Designing a helical minibinder against a Pseudomonas SMI1/KNR4 family protein

A phenylalanine on a surface loop marks this site on the target, an SMI1/KNR4 family protein from Pseudomonas. Other aromatic rings flank it, and an acidic stretch lies farther along. The 71-residue binder lays its third helix across both regions, with its second helix at the edge. All structures and binding outcomes here are computed, and none has been measured.

Target sequence: MTPEQFLAKVAFVKQRQPAWFMAQDPDCATLQAVHEAEQSLGVKLPAPYVLFATRLNAGYFAFINLFSVAPDSDWNIVARNAEFDLPDDIVAFSDDGTGGYHAFRIDNGCCLEQVVYHDTDTGETLDTGQGFFDFVIEHAFQPEYFGLQLP

Starting binder: GISEEEIERKGAEFKRKLEALGPNPSVQEIKDLLDEITADVTDEMDEFLVLHKLFNITDRHKQKSEIAAQR

Folding the sequences together gives this model.
Amino acid sequence: MTPEQFLAKVAFVKQRQPAWFMAQDPDCATLQAVHEAEQSLGVKLPAPYVLFATRLNAGYFAFINLFSVAPDSDWNIVARNAEFDLPDDIVAFSDDGTGGYHAFRIDNGCCLEQVVYHDTDTGETLDTGQGFFDFVIEHAFQPEYFGLQLP
Amino acid sequence: GISEEEIERKGAEFKRKLEALGPNPSVQEIKDLLDEITADVTDEMDEFLVLHKLFNITDRHKQKSEIAAQR
Repeated sequence: MTPEQFLAKVAFVKQRQPAWFMAQDPDCATLQAVHEAEQSLGVKLPAPYVLFATRLNAGYFAFINLFSVAPDSDWNIVARNAEFDLPDDIVAFSDDGTGGYHAFRIDNGCCLEQVVYHDTDTGETLDTGQGFFDFVIEHAFQPEYFGLQLP
Repeated sequence: GISEEEIERKGAEFKRKLEALGPNPSVQEIKDLLDEITADVTDEMDEFLVLHKLFNITDRHKQKSEIAAQR
């Protein structure tokens, strides 16, 4: 999925379901905030997540919570990854509120785009088989459950 | 609006019933359970907050079942 296709799907859902986006951070983050978060994490964040962070609002993103790079966000990605004892080879970008985390796996100082799920109960990490954009569309918008026809 | 305590109560009821459906409930079984738990929620924002909780419980249930199947 291209950046333009992703943003078009988000805009379509946001227009139809504005209530799903009312509990977000008030502003998107800056590219400077991305660079500062990368320096603090010691990794390069994936391009799809950087597009999300700088073009869209974090926090409640429809039916998932997505972390922000903004230093003043309650969902700041650096603070959230420091809060829990997560494996050294992942960077969490979403907290499911039940002890699970969606994350990027780190390879040679770079986050891979593919989404993994980390279960803090078992300590195991499962590859979801999805890239970030596809993960967000499926889990945030639940098109199968709502019968959504996304453009 | 709906309280956090009521959201947690609905979440606990949903989780119990979801677990009773087994490790791999069908899409229709999940839809029916979502409808049951949200049947008395009339406010749009309240329904959003409840569904937000329930979808996260559903995802974790699926992920735990996937992890268990790999063992």

Every substitution is in the binder, and each mutant is built on, and compared with, the best design so far.

1. Phe55→His changes a third-helix ring that sits among the target's Phe63, Gln142, Tyr145 and Phe146. The substitution is predicted to be very harmful. Histidine hydrogen-bonds to Gln142 but loses Tyr145, and the binder's Leu51 slips off target Phe63. A smaller, polar ring probably fills this aromatic pocket poorly.

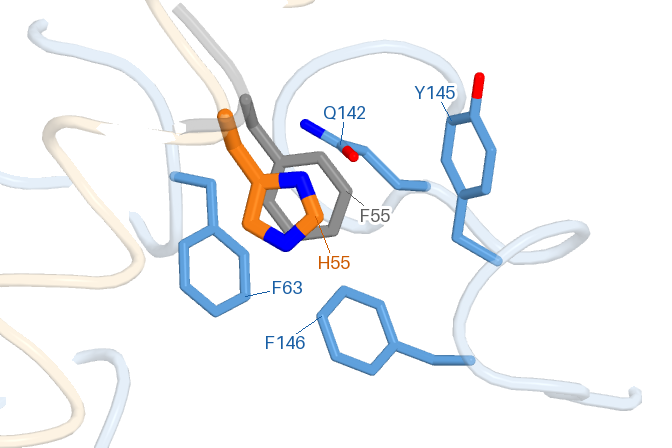
Phe55→His with target Phe63, Gln142, Tyr145 and Phe146, showing the old side chain in gray, the new in orange and the target's residues in blue. Only one of the repeated predictions is pictured each time, with dashes for its possible hydrogen bonds; the text goes by what most predictions agree on, which may be fewer bonds.

2. Lys31→Asn shortens a second-helix side chain that rests on target Tyr145. This is predicted to be harmless, though no gain, and the starting design stays. Asparagine still reaches the tyrosine, so lysine's length and charge seem dispensable.

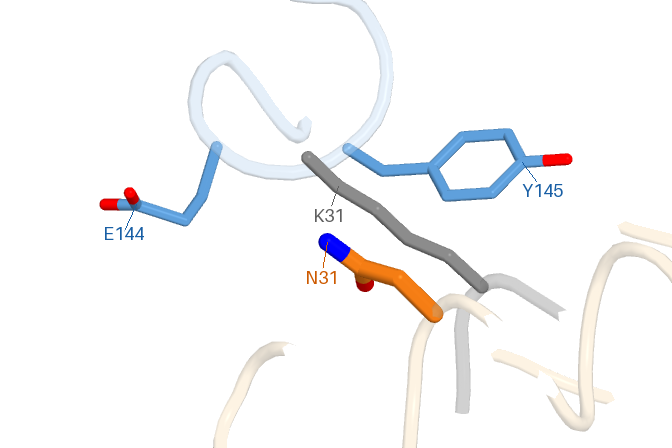
Lys31→Asn with target Glu144 and Tyr145.

3. Gln63→Met replaces an amide lying against Tyr117, on a strand of the target. The prediction is that it helps, and this mutant becomes the best design so far. Methionine keeps the same partner, while the binder's Leu49 picks up target Tyr60. A nonpolar chain likely suits the tyrosine ring better than an amide that is costly to strip of water.

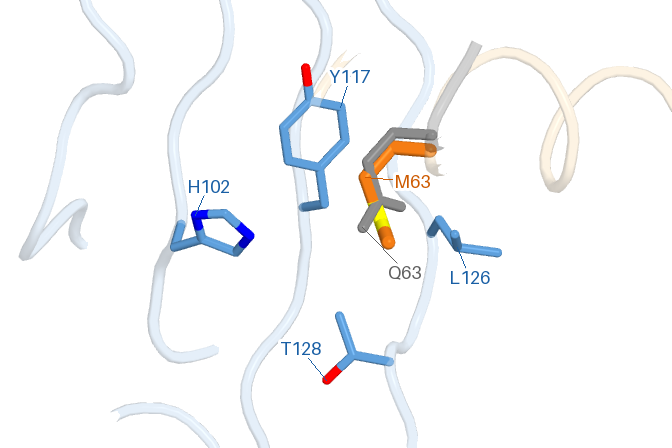
Gln63→Met with target His102, Tyr117, Leu126 and Thr128.

4. Asp35→Ile, Met45→Tyr, Leu49→Glu and Lys53→Ala come together. Met45 touches target Met22, Leu49 touches Tyr60, Lys53 grazes Gly97 and Thr98, and Asp35 has no regular partner. The set is predicted to be harmful and is dropped. Tyr45 retains Met22 and Ile35 brushes Tyr145, but Glu49 and Ala53 make no lasting contact. Trading leucine's packing for a charge is a plausible cost, though it is not isolated.

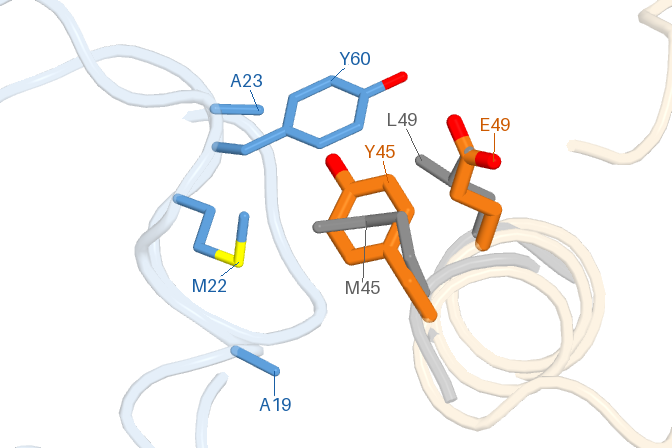
Met45→Tyr and Leu49→Glu with target Ala19, Met22, Ala23 and Tyr60.

5. Val27→Phe, Glu44→Leu, Phe48→Thr and Met63→Gly alter residues that meet, respectively, the target's Glu144, its Ala19, its Trp20, Tyr60, Ala62 and Phe63, and its Tyr117. Together they are predicted to do great harm. Phe27 adds Tyr145 and Leu44 keeps Ala19, but Thr48 loses Tyr60 and Ala62, and Gly63 hardly reaches Tyr117. Either loss of bulk could be responsible, and glycine may also loosen the helix.

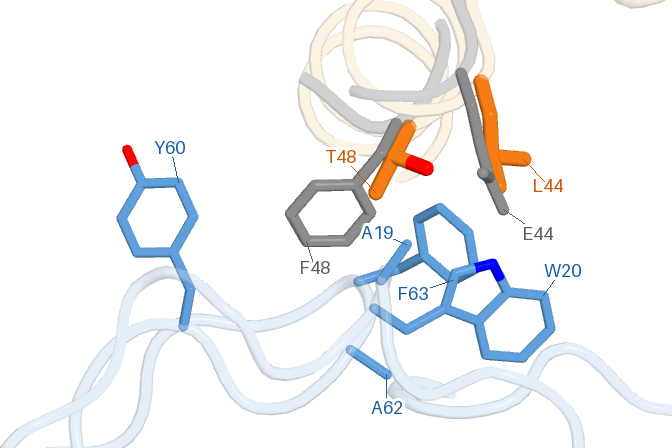
Phe48→Thr and Glu44→Leu with target Ala19, Trp20, Tyr60, Ala62 and Phe63.

6. Asn56→His changes a residue that lies against target Asp96 and hydrogen-bonds to the backbone of target Phe63. The mutant is predicted to bind about as well as before and is not kept. Histidine preserves those contacts, adds a bond to the Asp96 backbone and touches target Ile64. Extra hydrogen bonds here may only repay the cost of displacing water.

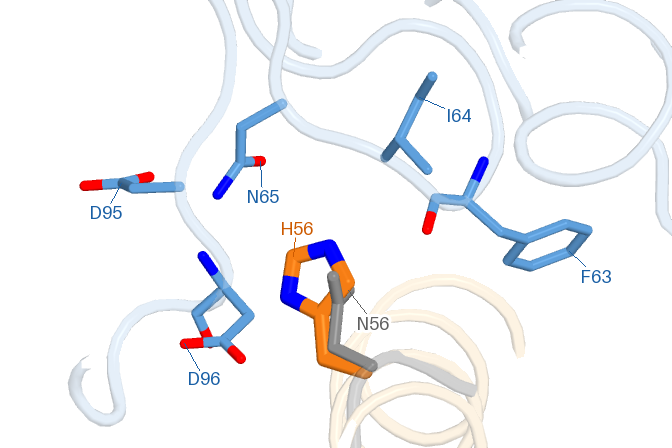
Asn56→His with target Phe63, Ile64, Asn65, Asp95 and Asp96.

7. Glu13→Val, Val27→Leu, Met45→Phe and Ser65→Ala are combined. Val27 touches target Glu144 and Met45 touches Met22, while the other two have no stable contact. The combination is predicted to be helpful, and all four are carried forward. Phe45 lies against Met22, Leu27 only skims Glu144, and the binder's Asp59 gains a hydrogen bond to target His102. A ring against methionine is favorable chemistry, and alanine and leucine suit helices, but no one substitution can take the credit.

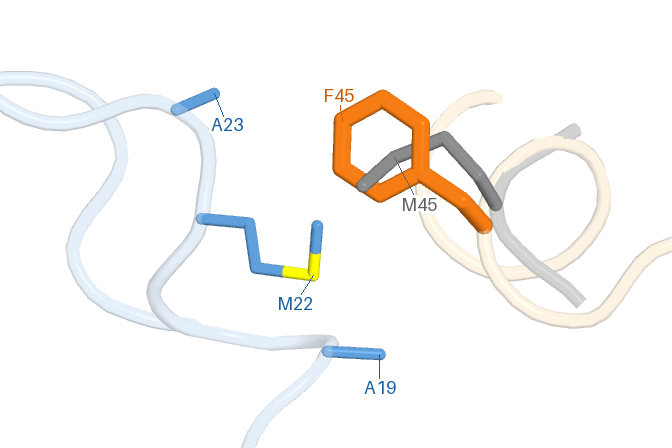
Met45→Phe with target Ala19, Met22 and Ala23.

8. Met63→Ile puts a branched side chain where methionine meets target Tyr117. It is predicted to be neutral, so methionine stays. Isoleucine reaches both Tyr117 and Leu126, while the binder's Arg60 loses its hold on target Gly99. Either sizeable nonpolar residue appears to serve.

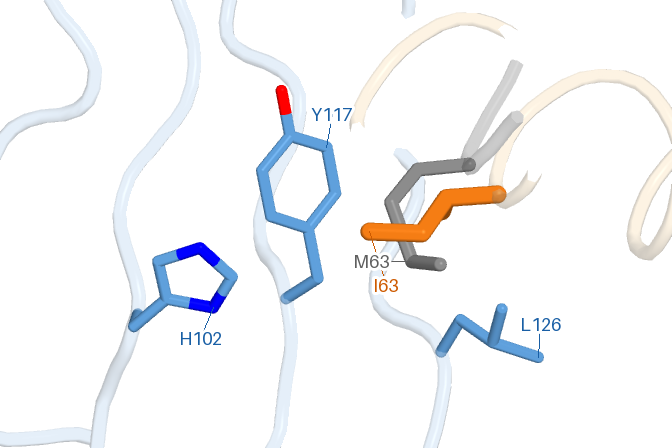
Met63→Ile with target His102, Tyr117 and Leu126.

9. The next mutant carries Leu34→Pro, Phe55→Met, Asp59→Trp and Gln70→Glu. Beforehand, Leu34 rests on target Tyr145, Phe55 fills the aromatic pocket, Asp59 hydrogen-bonds to His102 and His139, and Gln70 grazes Leu126. Severe harm is predicted. Met55 loses Phe146, Trp59 leans on His139 without those bonds, and Pro34 scarcely meets Tyr145. Removing the ring at 55 is a likely contributor, as is putting proline in a helix.

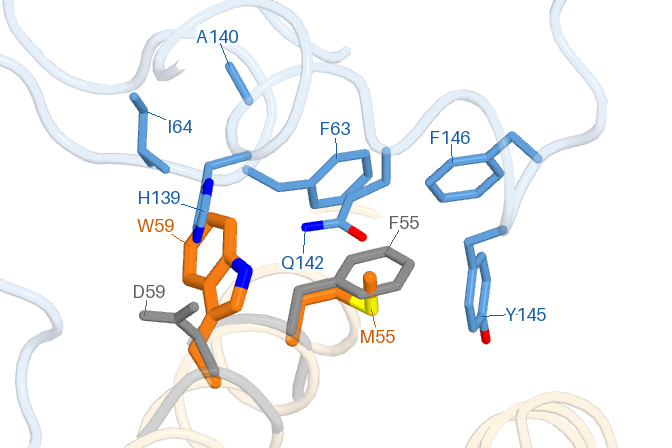
Phe55→Met and Asp59→Trp with target Phe63, His139, Gln142, Tyr145 and Phe146.

10. Ile30→His, Glu44→Ala, Asn56→Asp and Arg71→Leu are made at once. Ile30 has no firm contact at this stage, Glu44 touches target Ala19, Asn56 meets target Asp96 and the Phe63 backbone, and Arg71 forms a salt bridge with Glu124. This mutant is predicted to be harmful. The Ala19 contact, backbone bond and salt bridge all go. Asp56 also sets a negative charge against Asp96, which may add repulsion.

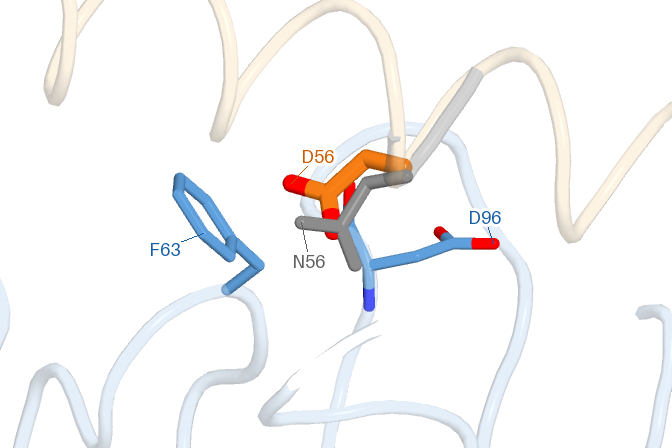
Asn56→Asp with target Phe63 and Asp96.

11. Phe55→Arg replaces the ring between target Phe63, Gln142, Tyr145 and Phe146 with a long, charged chain. On its own, this is predicted to be highly harmful. Arginine hydrogen-bonds to Gln142, as histidine did, but gives up Phe146. That bond apparently cannot make up for a hydrophobic ring.

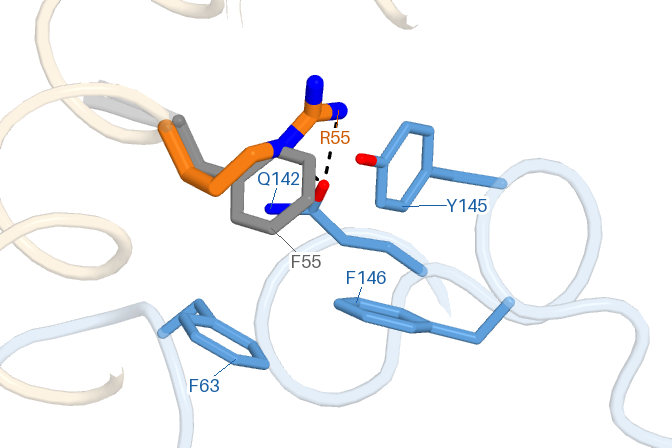
Phe55→Arg with target Phe63, Gln142, Tyr145 and Phe146.

12. Asp59→Met removes the carboxylate that hydrogen-bonds to target His102 and His139. The change is predicted to be harmless but no improvement, and aspartate is retained. Methionine nestles against both histidines, so packing seems able to stand in for the bonds.

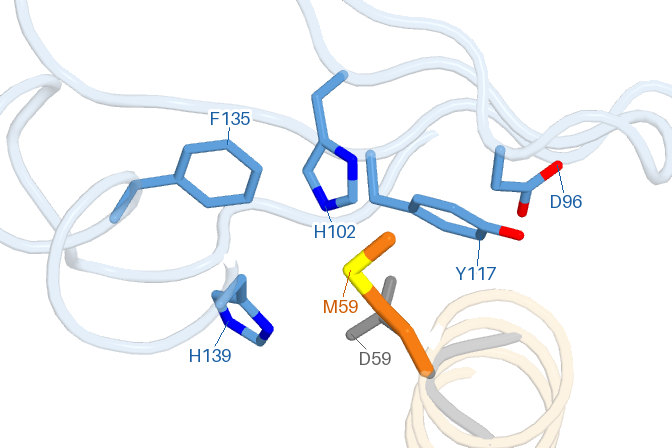
Asp59→Met with target Asp96, His102, Tyr117, Phe135 and His139.

13. Leu34→Phe, Phe55→Leu, Lys62→Ser and Gln70→Lys form the next set. Leu34 meets target Tyr145, Phe55 occupies its pocket, Lys62 has no consistent partner and Gln70 brushes Leu126. The predicted effect is harmful. Phe34 keeps Tyr145 and Lys70 settles on Leu126, but Leu55 falls short of Tyr145, and the binder's Leu51 leaves target Phe63. Leucine may be too small for the pocket, although the other substitutions cloud that reading.

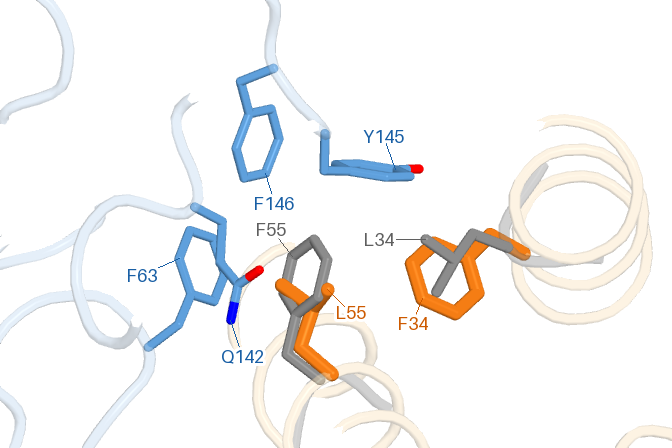
Phe55→Leu and Leu34→Phe with target Phe63, Gln142, Tyr145 and Phe146.

14. Leu34→Gly strips away a side chain resting on target Tyr145. Predicted binding is essentially unchanged, and leucine stays. Glycine makes only a glancing contact, suggesting that this packing is peripheral and that its loss does not explain the proline-containing mutant.

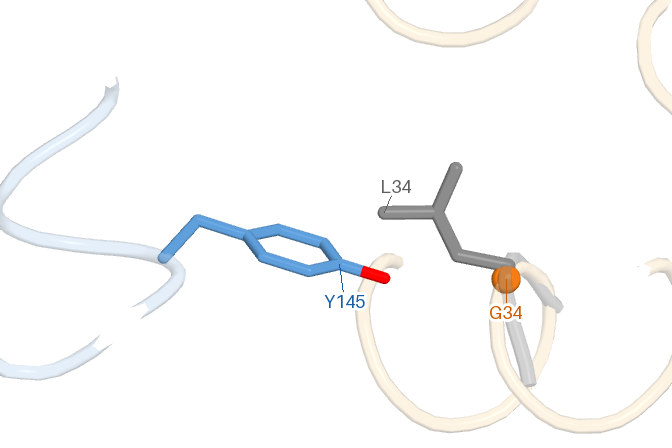
Leu34→Gly with target Tyr145.

15. Leu49→Val, Phe55→Met, Arg60→Asp and Lys62→Arg are introduced together. Leu49 touches target Tyr60, Phe55 sits in the pocket and Lys62 is unengaged. Arg60 forms salt bridges with target Asp119 and Asp121 and hydrogen-bonds to Tyr117 and the backbone of Thr98 and Gly99. The mutant is predicted to be very harmful. Arg60's network vanishes, Met55 is out of the pocket, Val49 loses Tyr60, and the binder's Lys64 parts from Asp121. Reversing a charge beside these aspartates probably compounds the loss of the ring.

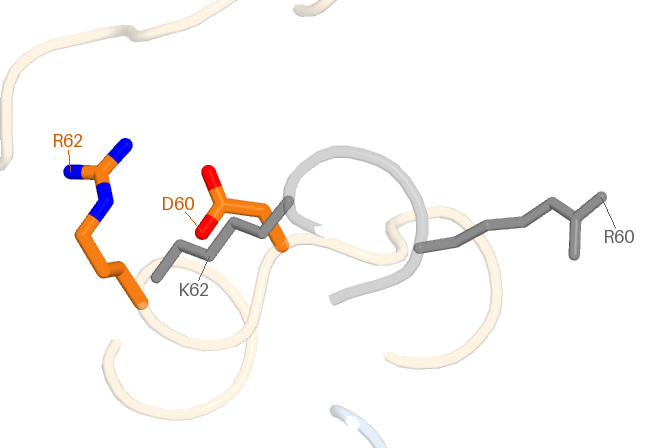
Arg60→Asp and Lys62→Arg, with the old binder laid onto the new pose and no target residue near enough to draw.

16. Asn56→Leu replaces the amide beside target Asp96 that bonds to the target's Phe63 backbone. This is predicted to be helpful, and it is kept. Leucine gives up the bond but stays against Asp96. Elsewhere, the binder's Phe48 gains target Ala19, Lys64 gains a salt bridge to Asp119 and Gln70 settles on Leu126, while Asp59 loses its bond to His102. Leucine may steady the helix and be easier to bury than a polar group, but the local contacts alone do not explain the gain.

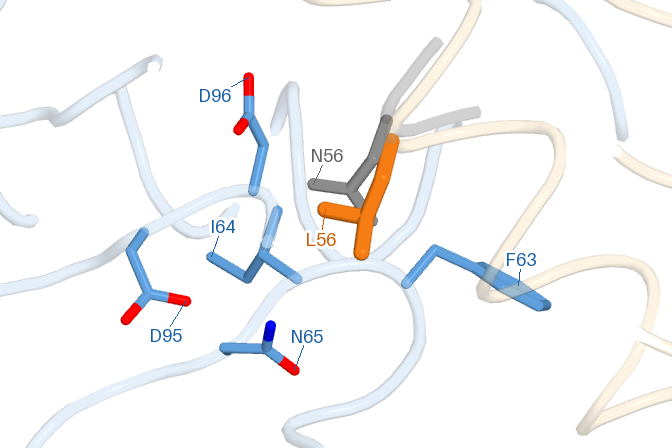
Asn56→Leu with target Phe63, Ile64, Asn65, Asp95 and Asp96.

The best design overall carries Glu13→Val, Val27→Leu, Met45→Phe, Asn56→Leu, Gln63→Met and Ser65→Ala. It is predicted to bind far better than the start, with a confidently modelled interface.

Final binder: GISEEEIERKGAVFKRKLEALGPNPSLQEIKDLLDEITADVTDEFDEFLVLHKLFLITDRHKMKAEIAAQR

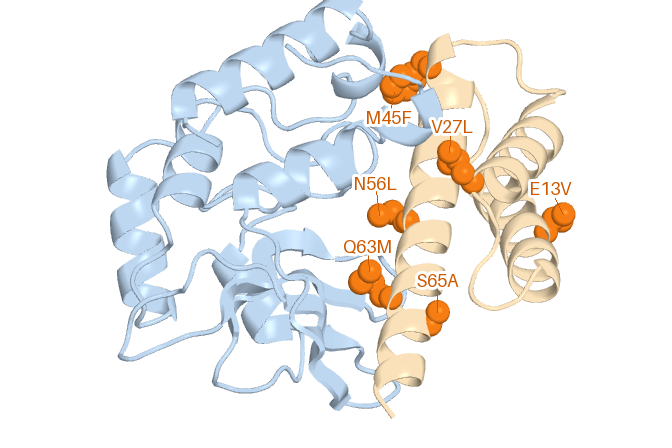
The final complex, with the target in pale blue, the binder in pale orange and side chains that differ from the start as orange spheres.

Against this target, the predictions most clearly favor phenylalanine at binder position 55, among target Phe63, Gln142, Tyr145 and Phe146. They also favor leucine at 56 and methionine or isoleucine at 63, over target Tyr117. Evidence from combined substitutions supports keeping Phe45, Phe48 and Leu49 along the patch formed by the target's Trp20, Met22, Tyr60 and Phe63. It likewise supports positive charge facing target Asp119, Asp121 and Glu124, supplied by Arg60, Lys64 and Arg71. Binder positions 31, 34 and 59 tolerate the single substitutions tried. The predictions argue against polar or charged residues at 55 and, less directly, against shrinking 48 or 63, placing acids at 49, 56 or 60, or putting proline in a helix. An added hydrogen bond is not in itself a sign of better predicted binding.